# Minibinder variants against a Bacillaceae HTH arsR-type domain-containing protein

The target is an HTH arsR-type domain-containing protein from Bacillaceae.

Target sequence: MQEIYHIREIEQLKVISDPLRIKILWEILDEAKTGKMLADILEIPAPKIHYHLKEMERVGLLIVERTEEKNGIIQKFYRPVAQSFSITEILPDQRNAVKDELSDALKENILVSLDKTKSMIRKLDPEVLAYTDSPLKFGYRHVKLSPDQVKQLHEKAKEISELISEFKKNEQEEGEMYHYFMLSFPLKDTPYPEEEID

Starting binder sequence: MREQLFKQLDEFLAEQRAELPLIPEKEFEEYREMIDYYAEYKRDHIELASEKNLPNVQKYMTEYMESLSKMLEEARNQ

A model of the two together, with the target as the first chain:
Amino acid sequence: MQEIYHIREIEQLKVISDPLRIKILWEILDEAKTGKMLADILEIPAPKIHYHLKEMERVGLLIVERTEEKNGIIQKFYRPVAQSFSITEILPDQRNAVKDELSDALKENILVSLDKTKSMIRKLDPEVLAYTDSPLKFGYRHVKLSPDQVKQLHEKAKEISELISEFKKNEQEEGEMYHYFMLSFPLKDTPYPEEEID
Amino acid sequence: MREQLFKQLDEFLAEQRAELPLIPEKEFEEYREMIDYYAEYKRDHIELASEKNLPNVQKYMTEYMESLSKMLEEARNQ
């Protein structure tokens, strides 16, 4: 499985710009699954799951990792073609043609990643939460930033991302797997849920 | 048995396609495409299965038809 698949065709962009399809991609990222398994996990009718699987397969976003025969029926186990998908090579005008669907899919992608992170936190070993010299680093802040301060923040975030990518290239068998998650966004036109309660 | 399964499939598809106009406009194309994909998928399944496996094909077809019918009924009632 390749690390990044670059979407270059508008049809691929249209197909991946669907929140349910994003949920399916996350479910098969670590382990190949059949349509029946996905229907059970996601609590969605099998016909709908099979339709979405066929659409993603048609445009080349999925592969069949293996098949198994059960009671004379071939069961296909699907995986994504890559660990992640990039839309940076799609022209802005083409992205605008599907901007609402794309926005919904991007939001779903973040929401699923948050759910997975939440699940990992609930299972953390108590030793990780030791108060002195804790390997857990956590920050939660709201701050008003000028355009220049935003630029500085993004430059630092890019430096960290590049460092992690370099470590990934030189990944050794020794060491501890670390979860890294970073999220930053403006609140400009999004209502802050608790500001009206005060 | 194979011919009987093709007949059952065709009758089911005709029934589902006749009810498509009752689906809300925003969901009509999705349901139309689901029916078309199901038709192609099950026709291939019936055609390619061995004679000994046709009872299993019938079982899976019946389960899928019930699922799809329930989805379409719920979509009409929103």
């Amino acid at each position: 499985m390749q690390e990044i698949y670059h979407i270059r065709e508008i049809e691929q962009l249209k197909v991946i710009s669907d929140p349910l399809r994003i949920k399916i991609l996350w479910e098969i990222l670590d382990e190949a699954k059949t349509g029946k398994m996905l229907a059970d996990i996601l609590e969605i009718p099998a016909p709908k799951i099979h339709y979405h699987l066929k659409e993603m397969e048609r445009v080349g976003l999925l592969i069949v990792e293996r098949t198994e025969e059960k009671n004379g029926i071939i069961q296909k186990f699907y995986r994504p073609v890559a660990q992640s998908f990039s839309i940076t090579e799609i022209l802005p005008d083409q992205r605008n043609a599907v901007k609402d669907e794309l926005s919904d899919a991007l939001k779903e992608n973040i929401l699923v990643s948050l759910d997975k992170t939440k699940s990992m936190i609930r299972k953390l070993d108590p030793e990780v939460l030791a108060y002195t010299d804790s390997p857990l680093k956590f920050g939660y802040r709201h701050v008003k930033l000028s355009p220049d301060q935003v630029k500085q923040l993004h430059e630092k975030a890019k430096e960290i991302s590049e460092l992690i990518s370099e470590f990934k290239k030189n990944e050794q068998e020794e060491g501890e797997m670390y979860h890294y998650f970073m999220l930053s966004f403006p609140l400009k036109d999004t209502p802050y849920p608790e500001e009206e309660i005060d | 048995m194979r011919e009987q399964l093709f007949k059952q499939l065709d009758e089911f598809l005709a029934e589902q396609r006749a009810e498509l106009p009752l689906i809300p406009e925003k969901e009509f194309e999705e349901y139309r495409e689901m029916i078309d994909y199901y038709a192609e998928y099950k026709r291939d399944h019936i055609e390619l299965a061995s004679e000994k496996n046709l009872p299993n094909v019938q079982k899976y077809m019946t389960e899928y038809m019930e699922s799809l019918s329930k989805m379409l009924e719920e979509a009409r009632n929103q």

The structures and binding outcomes described here are all predictions, with no experimental measurements behind them.

## The binder's second and third helices

Trial 1 makes two swaps in the starting binder, D44E/Y64H, on helix 2 and helix 3 respectively. The starting design cannot be placed reliably on the target, so what D44 and Y64 touch is unknown. For the D44E/Y64H variant, predicted affinity relative to the start rises.

The binder now takes up a defined position, with E44 forming a salt bridge to target K76 and H64 resting against target A46. Glutamate reaches one methylene farther than aspartate, which may bring its charge within range of the lysine, and histidine may fit beside the alanine more easily than the larger tyrosine. Because the swaps come together, neither can be credited alone. This variant becomes the working design.

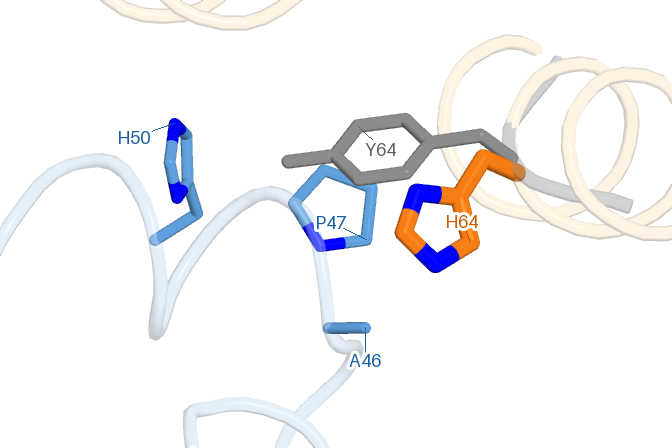
Binder swap Y64H beside target A46, P47 and H50, with the old side chain in gray, the new one in orange and the target's residues in blue. Only one of the repeated predictions is pictured each time, with dashes for its possible hydrogen bonds; the discussion ignores those that don't recur across predictions.

Trial 2 is M34Q on helix 2, where the binder's methionine lies against target P47 and Y51. What happens to predicted binding with M34Q is that it goes down sharply. The variant has no dependable placement on the target. Glutamine is close to methionine in length, but its amide needs hydrogen-bond partners, and the surface formed by the proline and tyrosine rings probably suits a nonpolar side chain better. The working design keeps M34.

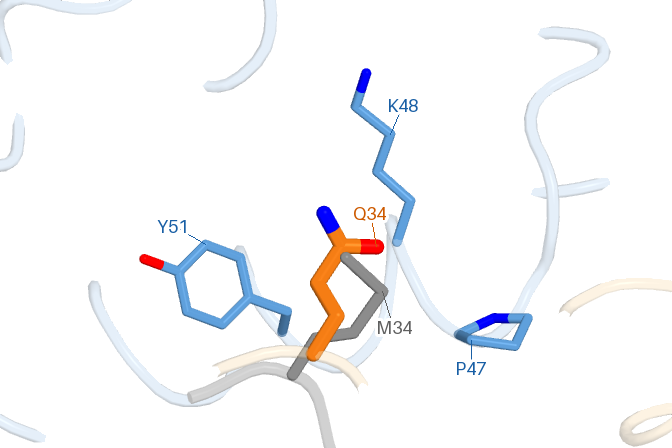
Binder swap M34Q, shown with target P47, K48 and Y51.

Trial 3, L68F, changes a helix 3 leucine that also touches target P47. Swapped into the working design, L68F is predicted to impair binding. No trustworthy bound structure emerges, so the phenylalanine's contacts are unknown. One plausible reading is that its rigid ring does not fit the space that leucine fills beside the proline. The swap is dropped.

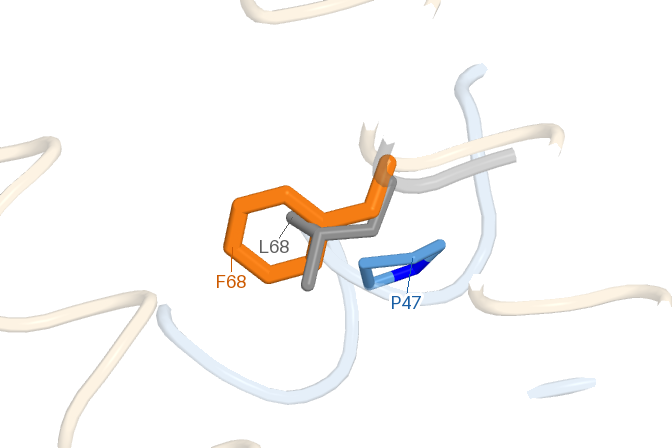
Binder swap L68F next to target P47.

Trial 4 replaces the same leucine, again in contact with target P47, with its isomer: L68I. The predicted effect of L68I on binding is detrimental. I68 still meets target P47, while binder M34 picks up target K48 and binder H64 picks up target P47. Farther away, binder Y41 loses target H50 and binder V57 loses target I73.

Isoleucine branches closer to the backbone and is less favorable in a helix, which may change how helix 3 sits. Taken with L68F, this suggests that the position needs leucine's shape as well as its hydrophobicity. L68 stays.

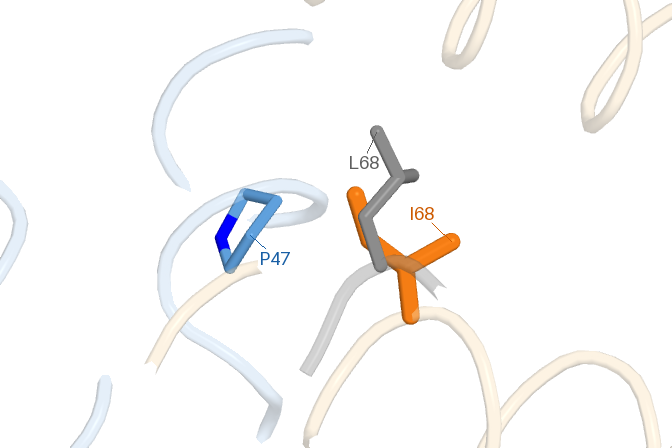
Binder swap L68I next to target P47.

Trial 5 is E33F on helix 2. The binder's glutamate leans on target Y51 and hydrogen-bonds to it, while sitting near the like charge of target E55. In the E33F variant, the modelled interaction with the target is greatly weakened. The binder can no longer be positioned with confidence, so contacts offer no explanation. Removing the negative charge is apparently not enough to help, and a bulky nonpolar ring may be a poor neighbor for this charged patch. The working design is unchanged.

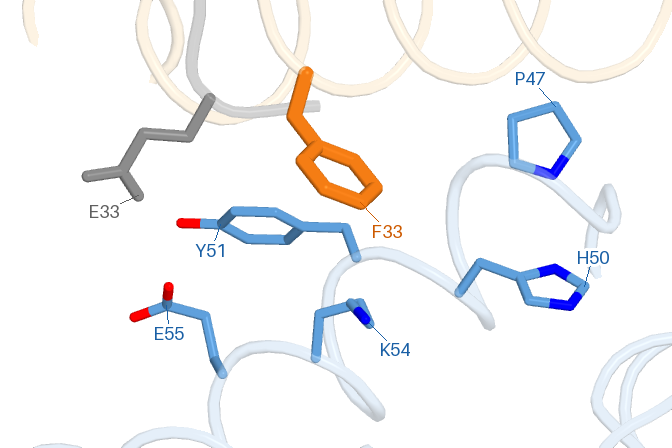
Binder swap E33F with target P47, H50, Y51, K54 and E55.

## The edge of the interface and positions beyond it

Trial 6, N53K, alters a helix 3 asparagine that nestles against the target's loop residues N71 and G72. For the N53K variant, computed affinity relative to the working design falls steeply. The prediction settles on no clear binding arrangement. Glycine has no side chain, so the binder approaches the loop's backbone here, and a long, charged lysine may be hard to accommodate. N53 is retained.

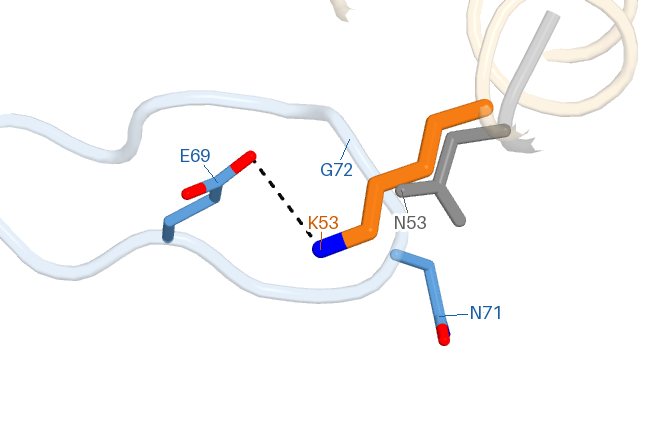
Binder swap N53K near target E69, N71 and G72.

Trial 7 is Q16L on the binder's helix 1, where the glutamine makes no consistent contact with the target. With Q16L, predicted binding goes down. The complex becomes uncertain, although no direct contact at this position accounts for that. An indirect effect on how the binder's helices sit together is possible. The swap is not carried forward.

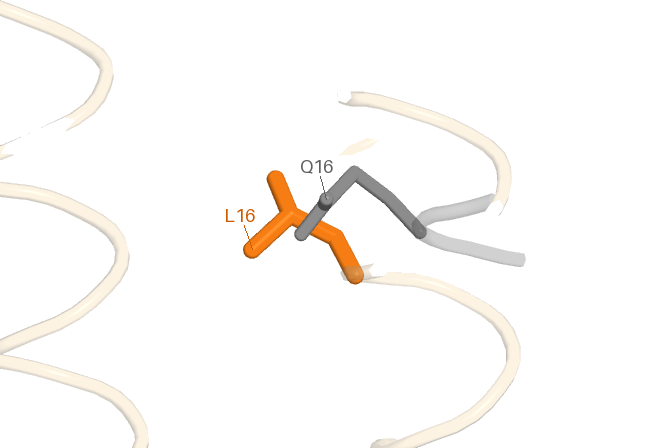
Binder swap Q16L, with no target residue near enough to be drawn.

Trial 8, E27Y/S50A, pairs a swap on the binder's helix 2 with one in a loop. Neither original residue touches the target steadily. Introduced into the working design, E27Y/S50A is expected to impair binding severely. There is no reliable model of the bound variant, and interface contacts do not explain the loss. Removing a charge from the helix or a hydroxyl from the loop might disturb the binder's own structure, but the two effects cannot be separated. Both swaps are set aside.

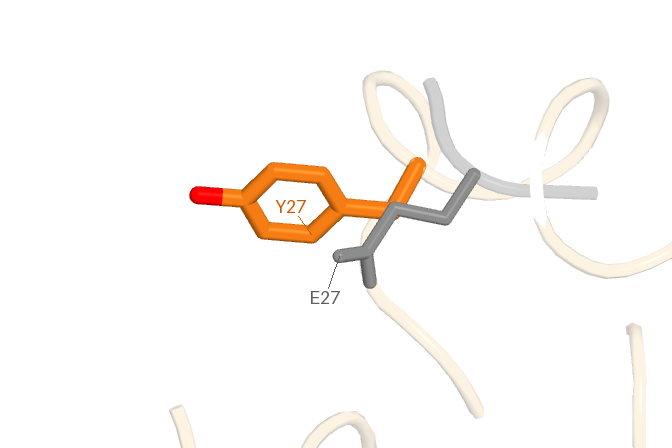
Binder swap E27Y, which lies too far from the target for any of its residues to appear.

## The binder's tyrosines along the target's helix and strand

Trial 9 is Y37V on helix 2. The binder's tyrosine spans target Y51, K54 and E55, and hydrogen-bonds to E55. The predicted effect of Y37V on binding is roughly neutral.

V37 gives up target E55 but touches target H50, Y51 and K54. Elsewhere, binder M34 reaches target K48, and binder E40 forms a salt bridge with target K54. These gains may offset what is lost with the tyrosine. With no clear advantage to valine, the working design keeps Y37.

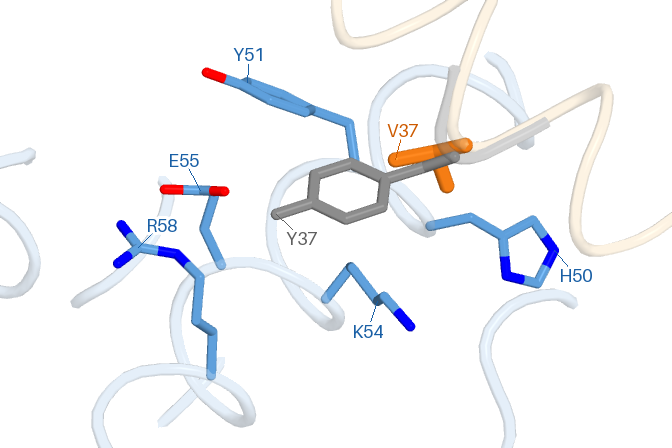
Binder swap Y37V among target H50, Y51, K54, E55 and R58.

Trial 10, Y60I, replaces a helix 3 tyrosine that lies on I73 in a target strand. In the Y60I variant, the computed interaction with the target is weakened.

I60 still touches target I73, and the differences appear elsewhere. Binder M34 trades target P47 for K48, and binder H64 gains target P47. Binder Y37 picks up target H50 but loses both its packing and its hydrogen bond with target E55. The broad ring at position 60 may help set the angle at which helix 2 meets the target. Y60 remains.

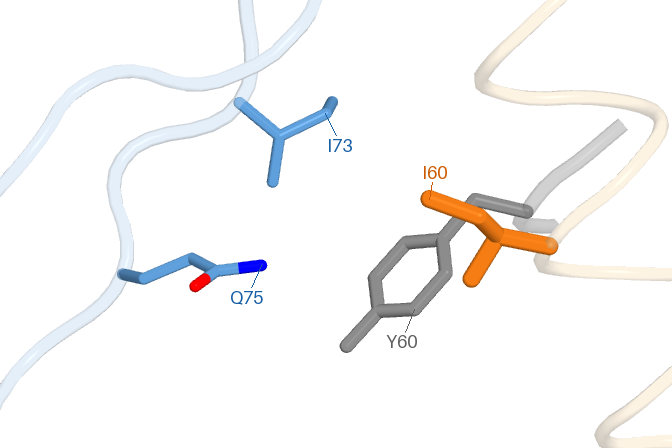
Binder swap Y60I beside target I73 and Q75.

Trial 11 is Y41F, which removes the hydroxyl from a helix 2 tyrosine that sits against target H50. For the Y41F variant, predicted affinity stays about level with that of the working design. F41 meets target H50 just as the tyrosine does, which suggests that the hydroxyl contributes little. The swap is not adopted.

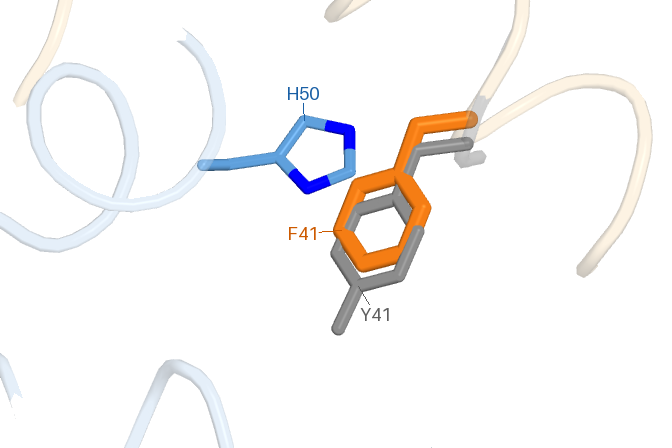
Binder swap Y41F beside target H50.

Trial 12, Y37F, makes the same chemical change at the binder tyrosine that covers target Y51, K54 and E55 and hydrogen-bonds to E55. What happens to modelled binding with Y37F is that it goes down.

Like valine, F37 touches target H50, Y51 and K54. Binder M34 moves from target P47 to K48, and binder H64 gains target P47. Binder E30 loses target Y51, and binder E33 is no longer close to target E55. The missing hydrogen bond cannot be the whole reason, since Y37V also lacks it and holds level. The difference may be that the valine variant gains the bridge from binder E40 to target K54, which the phenylalanine variant lacks. Y37 stays in place.

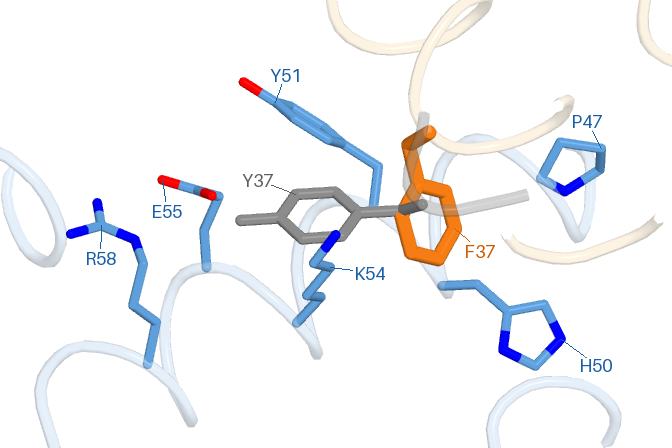
Binder swap Y37F with target P47, H50, Y51, K54, E55 and R58.

## Around target Y51 and P47

Trial 13 is E33K, at the helix 2 glutamate that touches and hydrogen-bonds to target Y51, close to the negative charge of target E55. Swapped into the working design, E33K gives predicted binding a large boost.

K33 still lies along target Y51, without the hydrogen bond, and now forms a salt bridge with target E55. Turning repulsion into attraction probably outweighs both the lost bond and the new proximity of a like charge, target R58. This also fits E33F, which removes the acid but offers the target's glutamate no partner. E33K joins D44E/Y64H in the working design.

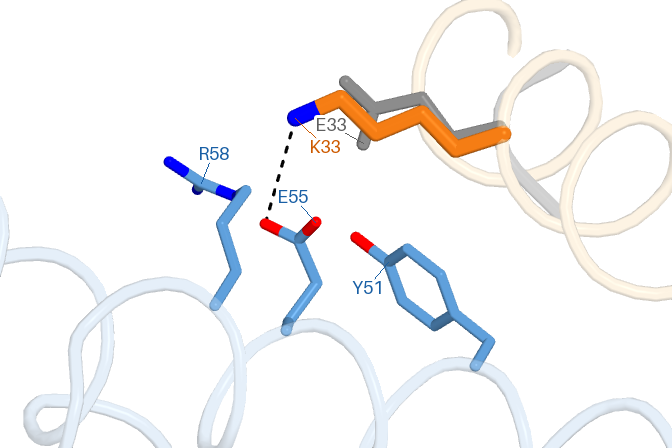
Binder swap E33K with target Y51, E55 and R58.

Trial 14 combines E30D/H64R. Binder E30, on helix 2, rests on target Y51, and binder H64, on helix 3, rests on target A46. The computed effect of E30D/H64R on binding is strongly detrimental. The variant finds no well-defined seat on the target. Aspartate may be too short to reach the tyrosine, or arginine too long for the space by the alanine, and either or both could be responsible. Neither swap is kept.

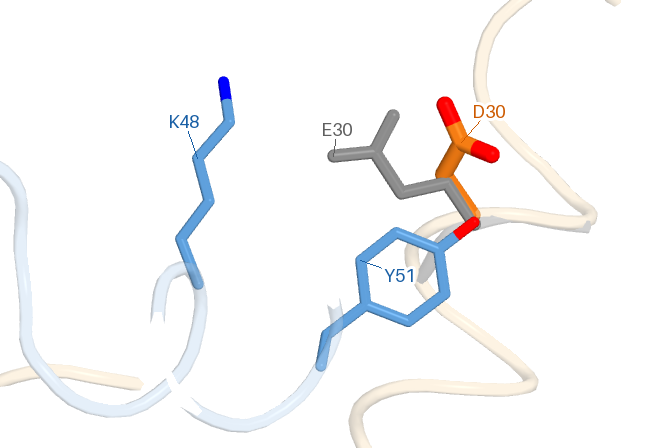
Binder swap E30D near target K48 and Y51, with the variant superimposed on the earlier design's pose.

Trial 15 is A49Q/S67W. Binder A49, in a loop, only grazes target G72, while binder S67, on helix 3, sits against target P47. In the A49Q/S67W variant, the predicted interaction with the target is much weaker.

Q49 reaches target I73, W67 spreads over target P45, P47 and K48, and the whole binder shifts. Binder Y38 and H64 gain contact with target P47, but binder M34 loses it. The salt bridge from binder E44 to target K76 breaks, and binder N53 leaves target G72. The added bulk of one or both swaps seems to buy local contact at the cost of the overall fit. The working design keeps A49 and S67.

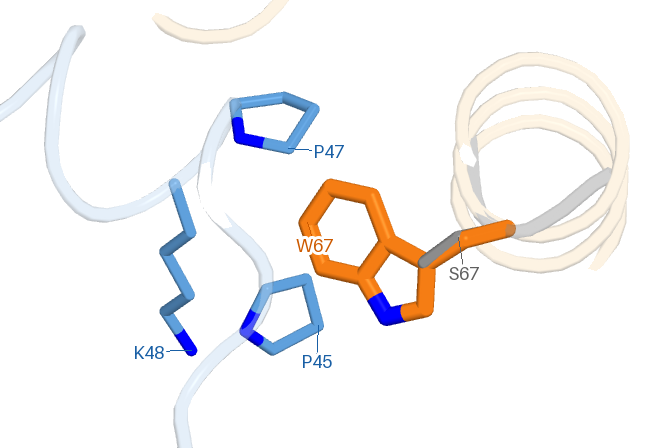
Binder swap S67W with target P45, P47 and K48, with the old binder superimposed on the new pose.

## Beside target H50 and the N71–G72 loop

Trial 16, Y41D, puts a short acidic residue in place of the helix 2 tyrosine that contacts target H50. For the Y41D variant, predicted affinity relative to the working design rises.

D41 stays in touch with target H50, and its neighbors gain contacts. Binder Y37 makes a backbone hydrogen bond with target H50, binder E40 forms a salt bridge with target K54, and binder E44 settles against target I74. Since Y41F changes little, the gain likely comes from removing the ring, adding the charge, or both. A smaller residue may let helix 2 sit closer, and a carboxylate is a reasonable neighbor for histidine. Y41D enters the working design.

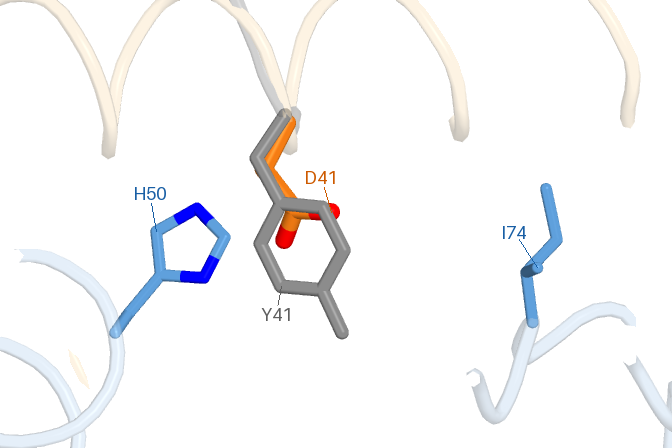
Binder swap Y41D with target H50 and I74.

Trial 17 is N53S, at the helix 3 asparagine that lies against target N71 and G72. With N53S, predicted binding more or less stays put. S53 only brushes those loop residues, so close packing here appears dispensable. Together with N53K, this suggests that the site accepts a small, neutral polar residue more readily than a long, positive one. The working design keeps N53.

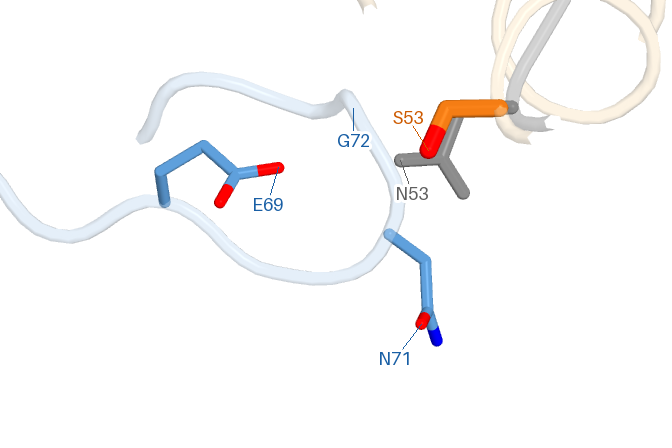
Binder swap N53S near target E69, N71 and G72.

## The interface as a whole

The best design of the series is E33K/Y41D/D44E/Y64H. It is predicted to bind far better than the start, and its interface is modelled with confidence.

Final binder sequence: MREQLFKQLDEFLAEQRAELPLIPEKEFEEYRKMIDYYAEDKREHIELASEKNLPNVQKYMTEHMESLSKMLEEARNQ

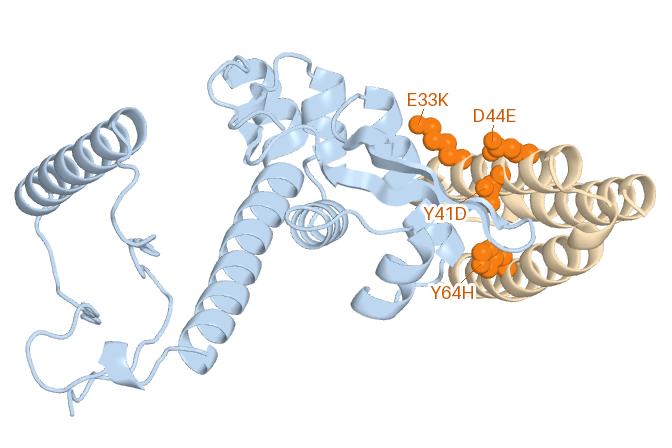
The whole final complex, with the target in pale blue, the binder in pale orange and the side chains that differ from the start as orange spheres.

On the binder's helix 2, the predictions favor charges that complement the target's: K33 opposite target E55, E40 opposite target K54 and E44 opposite target K76. They also favor aspartate over an aromatic ring at position 41, beside target H50. Binder E30, K33, M34 and Y37 surround target Y51. At position 37, valine does about as well as tyrosine, while phenylalanine does worse.

Around target P45 to K48, the predictions favor closely fitted, largely nonpolar packing. Binder M34 and L68 meet target P47 alongside the small S67, binder H64 covers target A46, and binder M71 reaches target P45 and K48. Along the target's strand and loop, they favor the ring of binder Y60 on target I73 and a small polar residue at binder position 53. Binder H45 and N56 hydrogen-bond to the backbone of target I74 and N71 respectively, though neither they nor M71 are tested by a swap.

The predictions argue against a polar amide at binder position 34, an acid or phenylalanine at 33, lysine at 53, isoleucine at 60, and isoleucine or phenylalanine at 68. They also disfavor the pairs E30D/H64R and A49Q/S67W, as well as the more hydrophobic swaps tried away from the interface, Q16L and E27Y/S50A. Overall, they favor matched charges and side chains sized to keep both helices seated on the target.